The target is thiamine biosynthesis protein S from Rhodymeniophycidae, possibly a single domain of it, with this sequence: MKYNIVFVNGQAFNCYQSMCLKDLLIYLNFDTNLVAVEYNKEIINSSFFDAVILKSQDCIEVITIAGGG

The starting binder is an antibody Fv, made of a heavy-chain (HC) and a light-chain (LC) variable domain: VH: QVQLVQSGAEVKKPGASVKVSCKASGYTLDDDTISWVRQAPGQGIEWMGWIIPDEDFTNYAQKVQGRVTMTTDRSTSTAYMDLRSLRSDDTAVYYCARGKYELAPFTRAFFYIDVWGQGTTVTVSS VL: DVVMTQSPLSLPVTLGQPASISCRSSQSLQFQNSPSSLNWFQQRPGQSPRRLIYKVSERASGVPDRFSGSGSGTDFTLKISRVEAEDVGFYYCMQSFQLPFTFGGGTKVEIK

Predicted starting complex, target first:
């Protein structure tokens, strides 16, 4: 089984090949409805979280959006 | 057997740039990291950043972000660190170091450094 | 950034006696139940640093068993059970838990 090294908020994780961004966010206990994500320095709309397939050395910055309006 | 051999000492004035080389022998630069660290006189060790040669991915420490560029030339198995807009507090011994992440089942990945270059003294003075 | 604090700054020891070096991080270096991401390096006089211990307690190849590491979370210790003359130099902890990696300030071990 092959693994990729990805970075989330500067921390390195071994991820399964073909793992999507949404699965990683859930594993790390982020509420995918309440985060802003910068994937390799580009903002990613939450509708793409399950379409982004993680690759080795991906750099992901996750910011929890404060609640409400 | 595995060695990282760095370029010689440099003396620079404030505002100048320095480019330190780090030649690998006994292995081929690939997806292992090359980290750059520095040690100011009488001070501890500061991590400046790293490059992954295979994909030219870099990560720079915020303190040097915007002033540093790390590159590799895989045809000569050489890594480079270019530090611009030098200040007197950039005076240090600069080391390159090979680093690795352990591959493992989905979990936290662990980083370690296993080989260090001999160091390059950079002196920045008026 | 994670701040790494070492103590003591200077550690004079008698040959054959034990030595102990403390390293503390400003935040936990542990993710869930995995080992803490804490490393130790040795820098002998006039030399580059060399790897000593990683993952808190795992000695690098070729490192004598008189060196041991322990701790978890935020508090870590390097011990030398019987100091030898070749152990003189600086010792540094480094966290590799998150970028940027950061080092402790170092501990100078010398024979008195």
């Amino acid at each position: 089984m092959k693994y990729n090294i990805v970075f989330v908020n500067g921390q390195a994780f071994n991820c399964y090949q073909s793992m999507c961004l949404k699965d990683l966010l859930i594993y790390l206990n982020f509420d995918t409805n309440l985060v802003a994500v910068e994937y390799n320095k580009e903002i990613i709309n939450s509708s793409f979280f399950d379409a982004v397939i993680l690759k080795s050395q991906d750099c992901i910055e996750v910011i929890t959006i404060a609640g409400g309006g | 057997q595995v060695q990282l051999v760095q370029s010689g000492a440099e003396v620079k004035k404030p505002g100048a740039s320095v480019k330190v080389s780090c030649k690998a022998s006994g292995y081929t630069l690939d997806d292992d990291t090359i980290s750059w660290v520095r040690q100011a006189p009488g001070q501890g060790i500061e991590w400046m950043g790293w490059i992954i040669p295979d994909e030219d991915f870099t990560n720079y420490a915020q303190k040097v972000q915007g002033r540093v560029t790390m590159t590799t030339d895989r045809s000569t198995s050489t890594a480079y660190m270019d530090l611009r807009s030098l200040r007197s507090d950039d005076t240090a011994v600069y080391y390159c170091a090979r680093g690795k992440y352990e591959l493992a089942p989905f979990t936290r990945a662990f980083f370690y450094i296993d080989v260090w270059g001999q160091g390059t003294t950079v002196t920045v003075s008026s | 950034d994670v701040v790494m604090t070492q103590s003591p700054l200077s550690l004079p020891v008698t040959l054959g006696q034990p030595a102990s070096i403390s390293c503390r991080s400003s935040q936990s270096l542990q993710f869930q139940n995995s080992p803490s991401s804490l490393n130790w390096f040795q820098q002998r006089p006039g030399q580059s640093p060399r790897r000593l211990i990683y993952k808190v307690s795992e000695r690098a190849s070729g490192v004598p068993d008189r060196f041991s590491g322990s701790g978890s979370g935020t508090d870590f210790t390097l011990k030398i059970s019987r100091v030898e003359a070749e152990d003189v130099g600086f010792y540094y902890c480094m966290q590799s838990f998150q970028l940027p990696f950061t080092f402790g300030g170092g501990t100078k071990v010398e024979i008195k």

The site centres on the target's N-terminal strands, which carry Tyr3, Ile5, Phe7 and the stretch from Gln11 to Tyr16. Around them lie helical Tyr27 and Leu28, and loop residues including Met1, Asn9, Gly10, Met19, Asn29, Gln57 and Cys59. Antibody residues are always marked HC or LC and are numbered sequentially along each chain, while unmarked residues belong to the target.

All the structures and outcomes we will see are computed, and none has been measured in an experiment. Each candidate is built on the best design so far, which we call the baseline, and is compared with it. At the outset, the model cannot place the antibody on the target with any certainty.

We begin in CDR-L3, with serine in place of LC Gln98. This candidate scores below the baseline. Serine keeps the position polar while shortening its reach, but neither version settles into a reliable pose, so there are no contacts to explain the drop. The glutamine stays.

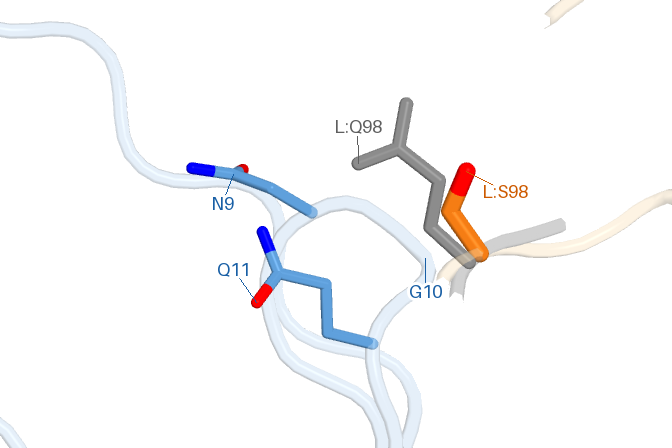
Serine in place of LC Gln98 near target Asn9, Gly10 and Gln11, with the old side chain in gray, the new one in orange and target residues in blue. In every panel, a dashed line is a polar contact in that particular model; the discussion ignores those that don't recur across predictions.

Next door, we have arginine in place of LC Phe97, which underperforms in silico. An aromatic ring gives way to a flexible, positively charged side chain. The placement of the antibody is uncertain both before and after, so we cannot tie the loss to any interaction. We keep the starting design.

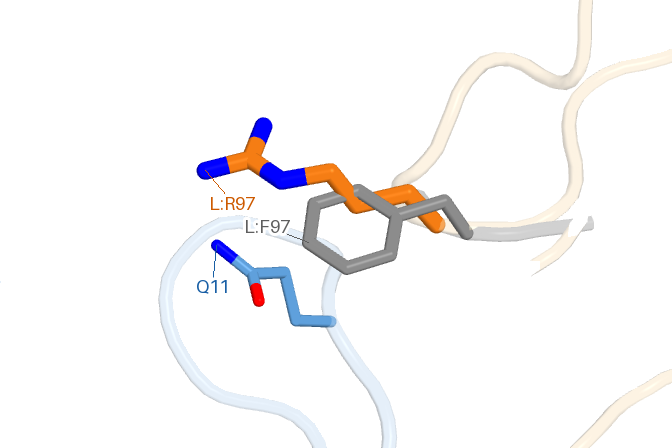
Arginine in place of LC Phe97, shown with target Gln11.

Now to CDR-H3, and glycine in place of HC Thr107. The candidate outperforms the baseline in silico. With threonine there was no dependable pose; with glycine there is one, and the glycine's backbone forms a hydrogen bond with the backbone of Asn14. Threonine branches close to the main chain, whereas glycine has no side chain and can adopt a wider range of backbone angles. Plausibly, that lets the loop lie close along the target strand. This design becomes the baseline.

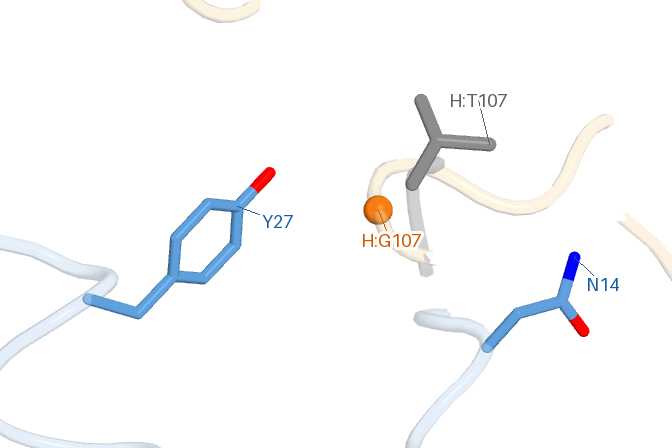
Glycine in place of HC Thr107, with target Asn14 and Tyr27.

Back in CDR-L3, tyrosine in place of LC Leu99 scores far below the new baseline. The leucine makes a main-chain hydrogen bond to the main chain of Gly10, and with tyrosine the model loses its hold on the pose altogether. Tyrosine has the same backbone groups to offer, so the likely trouble is its larger, rigid ring, which may not fit where the two chains approach so closely. Leucine is retained.

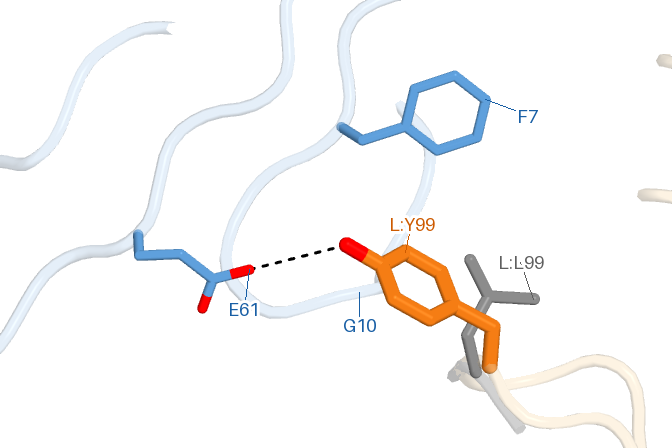
Tyrosine in place of LC Leu99, with target Phe7, Gly10 and Glu61.

The next candidate combines three swaps: leucine in place of HC Ile52 in CDR-H2, leucine in place of HC Phe106 in CDR-H3, and tyrosine in place of LC Phe101 in CDR-L3. Together they score far above the baseline.

At HC position 52, isoleucine only grazes Gln57, while leucine, branching one carbon farther out, rests against it. At HC position 106, phenylalanine spreads across Tyr3, Cys15, Tyr16, Met19 and Tyr27. The smaller leucine gives up Tyr3 and Cys15 but stays with the rest, a largely hydrophobic patch that suits an aliphatic side chain. LC position 101 has no persistent contact with the target in either form. Elsewhere, HC Ala104 comes to lie against Asn14. The heavy-chain loops may simply be seated better, but because the swaps arrive together we cannot credit any one of them. All three are carried forward.

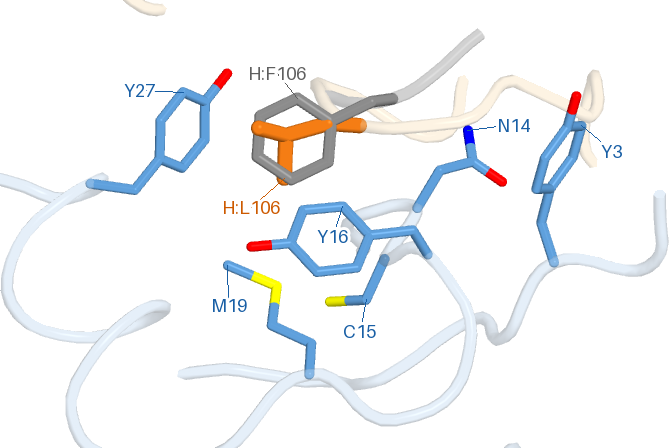
Leucine in place of HC Phe106, with target Tyr3, Asn14, Cys15, Tyr16, Met19 and Tyr27.

Then comes proline in place of HC Arg108, in CDR-H3, and it scores above the baseline. The arginine hydrogen-bonds to the backbone of Ala12, leans on Phe13 and uses its own backbone to bond with Asn14. Proline keeps only the contact with Phe13, and the hydrogen bond from LC Gln98 to Gln11 disappears too. The contacts alone therefore do not explain the gain. One possibility is that a compact, nonpolar residue suits the face of Phe13 better than a long, charged one. The proline joins the baseline.

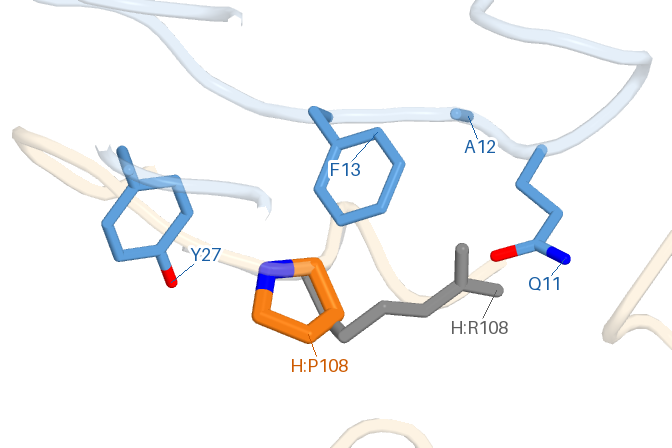
Proline in place of HC Arg108, with target Gln11, Ala12, Phe13 and Tyr27.

Earlier in the same loop, aspartate in place of HC Tyr101 underperforms by a wide margin in silico. The tyrosine covers Ile5, Phe7 and Ala12, a nonpolar surface on the target's strands. Aspartate leaves that surface and forms a hydrogen bond to Asn14. The interface shifts around it: HC Leu52 moves from Gln57 to Met1, HC Leu106 picks up Cys15, HC Ala104 parts from Asn14, and HC Ala109 parts from Ile5. We can infer that the ring is a hydrophobic anchor for which a short, charged side chain is a poor substitute. The tyrosine stays.

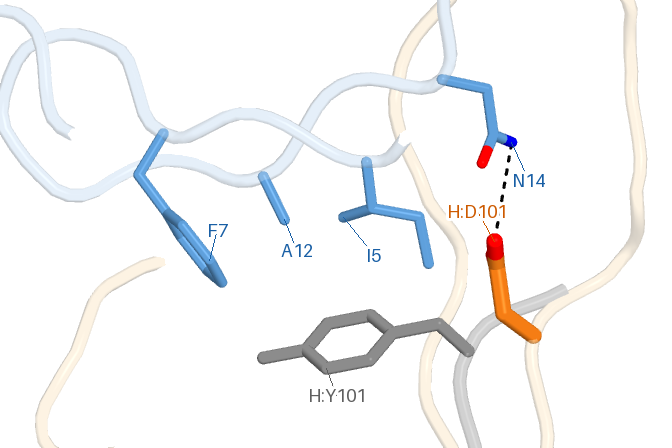
Aspartate in place of HC Tyr101, with target Ile5, Phe7, Ala12 and Asn14.

With valine in place of HC Pro105, also in CDR-H3, the design scores below the baseline. Proline sits against Tyr3 and makes a backbone-to-backbone hydrogen bond with Tyr16. Valine merely brushes Tyr3 and Asn14, and the bond to Tyr16 is gone. The two residues are both nonpolar and similar in size, which suggests that proline's ring matters for holding the backbone in the shape that meets Tyr16. We keep the proline.

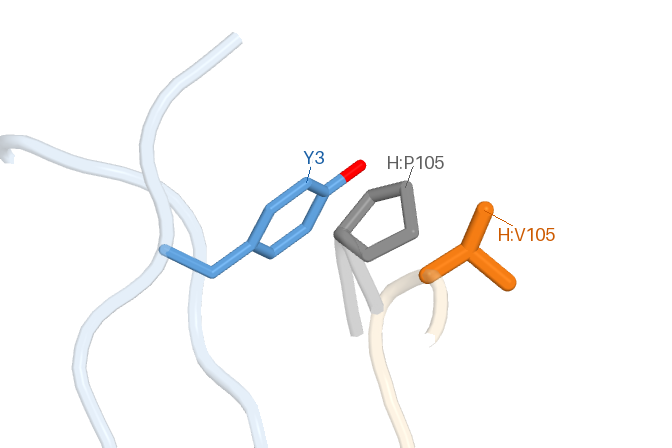
Valine in place of HC Pro105, shown with target Tyr3.

Over in CDR-L1, arginine in place of LC Gln32 scores about level with the baseline. Glutamine makes only glancing contact with Tyr27 and Asn29, whereas the longer arginine reaches the backbone of Tyr27 with a hydrogen bond. Meanwhile, HC Pro108 loses its contact with Phe13. The gain and loss may cancel, or a bond at the rim may be worth little when water can do the same job. The swap is not kept.

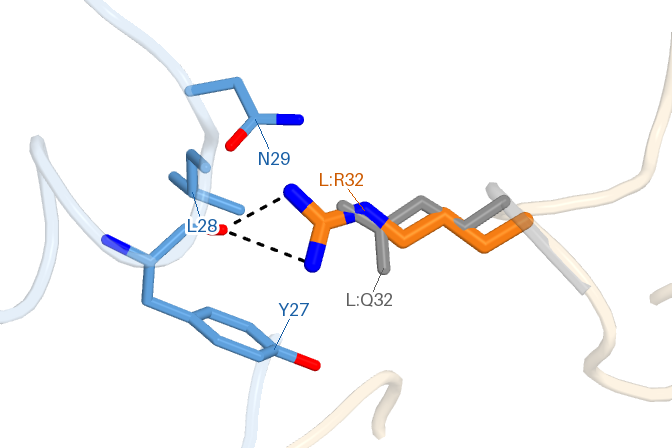
Arginine in place of LC Gln32, with target Tyr27, Leu28 and Asn29.

In CDR-H3, asparagine in place of HC Glu102 makes no real difference in silico. Both residues hydrogen-bond to Asn14 through their own backbone. Shortening the side chain and removing its charge leaves that bond intact, which probably explains the tie. The baseline keeps its glutamate.

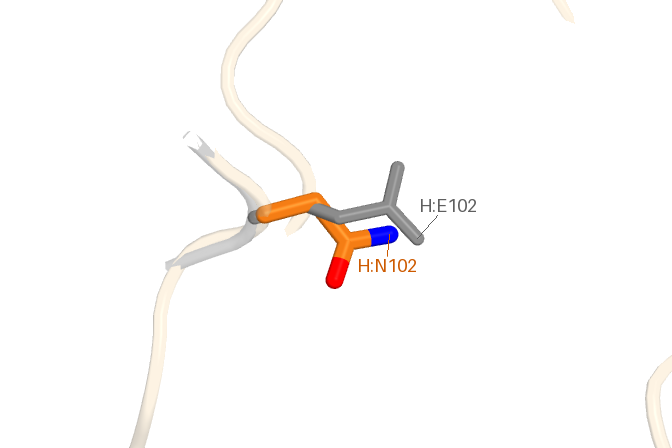
Asparagine in place of HC Glu102, with no target residue near enough to be drawn.

Returning to CDR-L3, we put tyrosine in place of LC Phe97, and the candidate scores on a par with the baseline. Phenylalanine lies against Gln11. Tyrosine preserves that contact and adds a hydrogen bond to the same residue, with no evident benefit. Since arginine did worse here in the starting design, the aromatic ring may be what counts, although the two comparisons rest on different baselines. Phenylalanine remains.

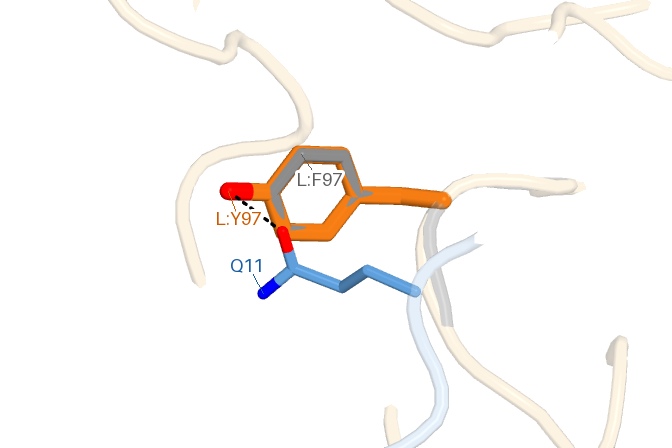
Tyrosine in place of LC Phe97, shown with target Gln11.

Beside it, lysine in place of LC Gln98 scores neither above nor below the baseline to any meaningful degree. Glutamine hydrogen-bonds to the backbone of Asn9 and lies along Gly10 and Gln11. Lysine holds on to Gly10 alone, while HC Glu55 gains a contact with Gln57. The bond to Asn9 thus looks dispensable. Given the earlier drop with serine, a long side chain may be preferred here, though that drop came without a reliable pose. We stay with glutamine.

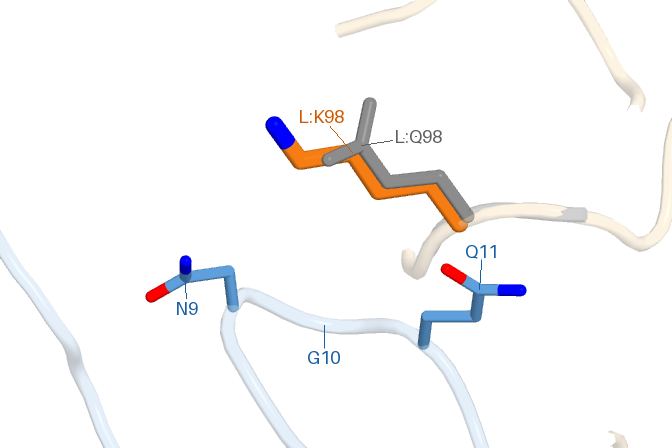
Lysine in place of LC Gln98, with target Asn9, Gly10 and Gln11.

For lysine in place of HC Leu103, in CDR-H3, the result is a draw in silico. Leucine touches Met1, and lysine touches Ile5 instead. Lysine's hydrocarbon stem can supply nonpolar contact while its charged tip stays in water, so this may be an even exchange at a fairly exposed position. The baseline is unchanged.

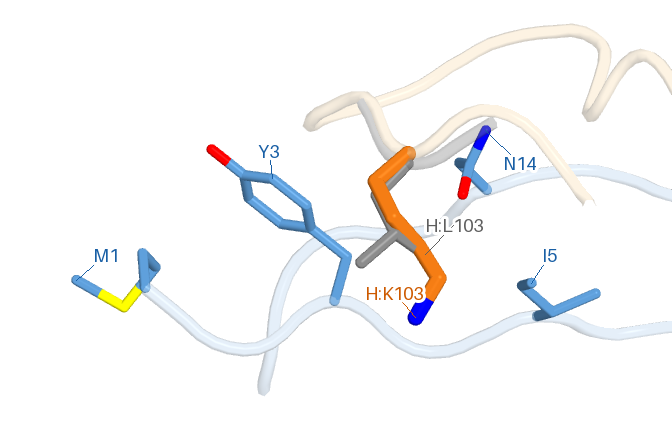
Lysine in place of HC Leu103, with target Met1, Tyr3, Ile5 and Asn14.

Farther along the loop, valine in place of HC Pro108 scores much the same as the baseline. Valine rests on Phe13 just as proline does, while HC Glu55 gains contact with Gln57 and LC Gln32 gains a hydrogen bond to the backbone of Tyr27. In contrast to HC position 105, proline's ring seems unnecessary here, and a compact, nonpolar side chain appears to be enough. With nothing gained, proline stays.

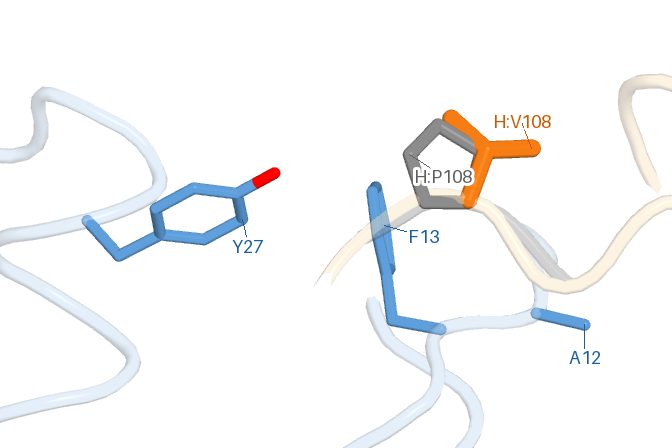
Valine in place of HC Pro108, with target Ala12, Phe13 and Tyr27.

Still in CDR-H3, isoleucine in place of HC Ala104 underperforms the baseline in silico. Alanine fits against Asn14. Isoleucine trades that fit for a hydrogen bond from its backbone to Asn14, and HC Tyr101 loses contact with Phe7. The bulkier, branched side chain probably nudges the loop and unsettles the tyrosine anchor. Alanine is kept.

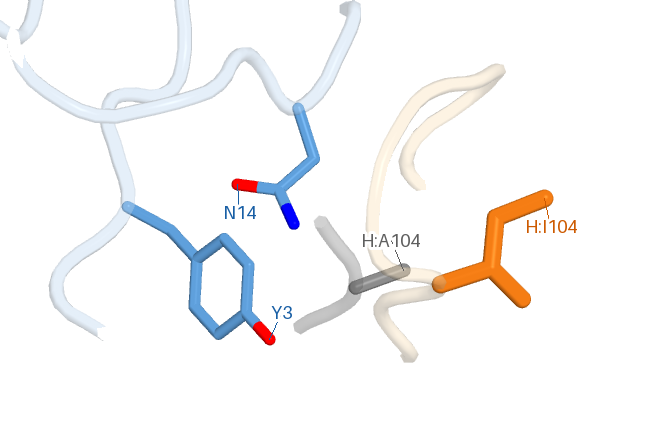
Isoleucine in place of HC Ala104, with target Tyr3 and Asn14.

The best design overall is therefore the one that combines HC Leu52, HC Leu106, HC Gly107, HC Pro108 and LC Tyr101. It scores far above the start, and the model is confident of its interface. Here is its sequence: VH: QVQLVQSGAEVKKPGASVKVSCKASGYTLDDDTISWVRQAPGQGIEWMGWILPDEDFTNYAQKVQGRVTMTTDRSTSTAYMDLRSLRSDDTAVYYCARGKYELAPLGPAFFYIDVWGQGTTVTVSS VL: DVVMTQSPLSLPVTLGQPASISCRSSQSLQFQNSPSSLNWFQQRPGQSPRRLIYKVSERASGVPDRFSGSGSGTDFTLKISRVEAEDVGFYYCMQSFQLPYTFGGGTKVEIK

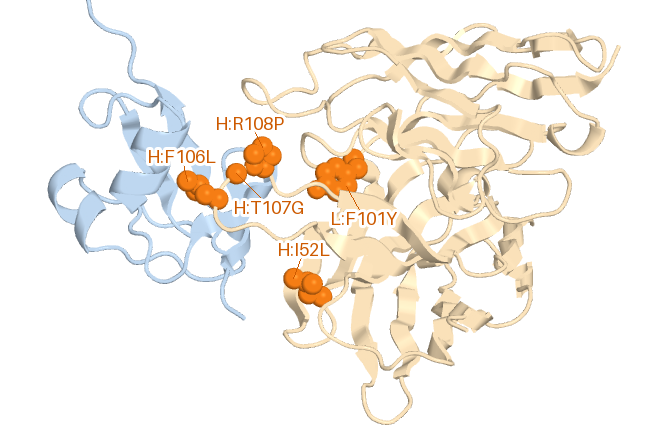
The whole final complex, with the target in pale blue, the binder in pale orange and the side chains that differ from the start as orange spheres.

So what does this target want from a binder? The predictions favor a CDR-H3 that follows the target's strand backbone to backbone, with HC Ala109 bonded to Ala12, HC Gly107 to Asn14 and HC Pro105 to Tyr16. That appears to call for glycine at HC position 107, proline at 105 and a small side chain at 104. They also favor nonpolar cover for the surface alongside: the ring of HC Tyr101 over Ile5, Phe7 and Ala12, and a compact proline or valine at HC position 108 on Phe13. HC Leu106 against Tyr16, Met19 and Tyr27 and HC Leu52 against Gln57 belong to the favored design, though their separate contributions are unknown.

In the light chain, the predictions favor LC Leu99, which touches Phe7 and pairs with the backbone of Gly10, and more tentatively an aromatic ring at LC position 97 and a long polar side chain at 98. HC Trp50 on Phe7, HC Phe57 on Gln57 and Cys59, and LC Phe31 on Phe13, Tyr27 and Leu28 complete the modelled interface, but no candidate varies them. HC positions 102 and 103 and LC position 32 tolerate the swaps tried.

The predictions argue against a short, charged residue at HC position 101, against losing the proline at HC position 105, and against extra bulk at HC positions 104 and 107 or LC position 99. Added hydrogen bonds at the rim bring no predicted gain, so what the model favors above all is a close backbone fit with well-sized hydrophobic side chains around it.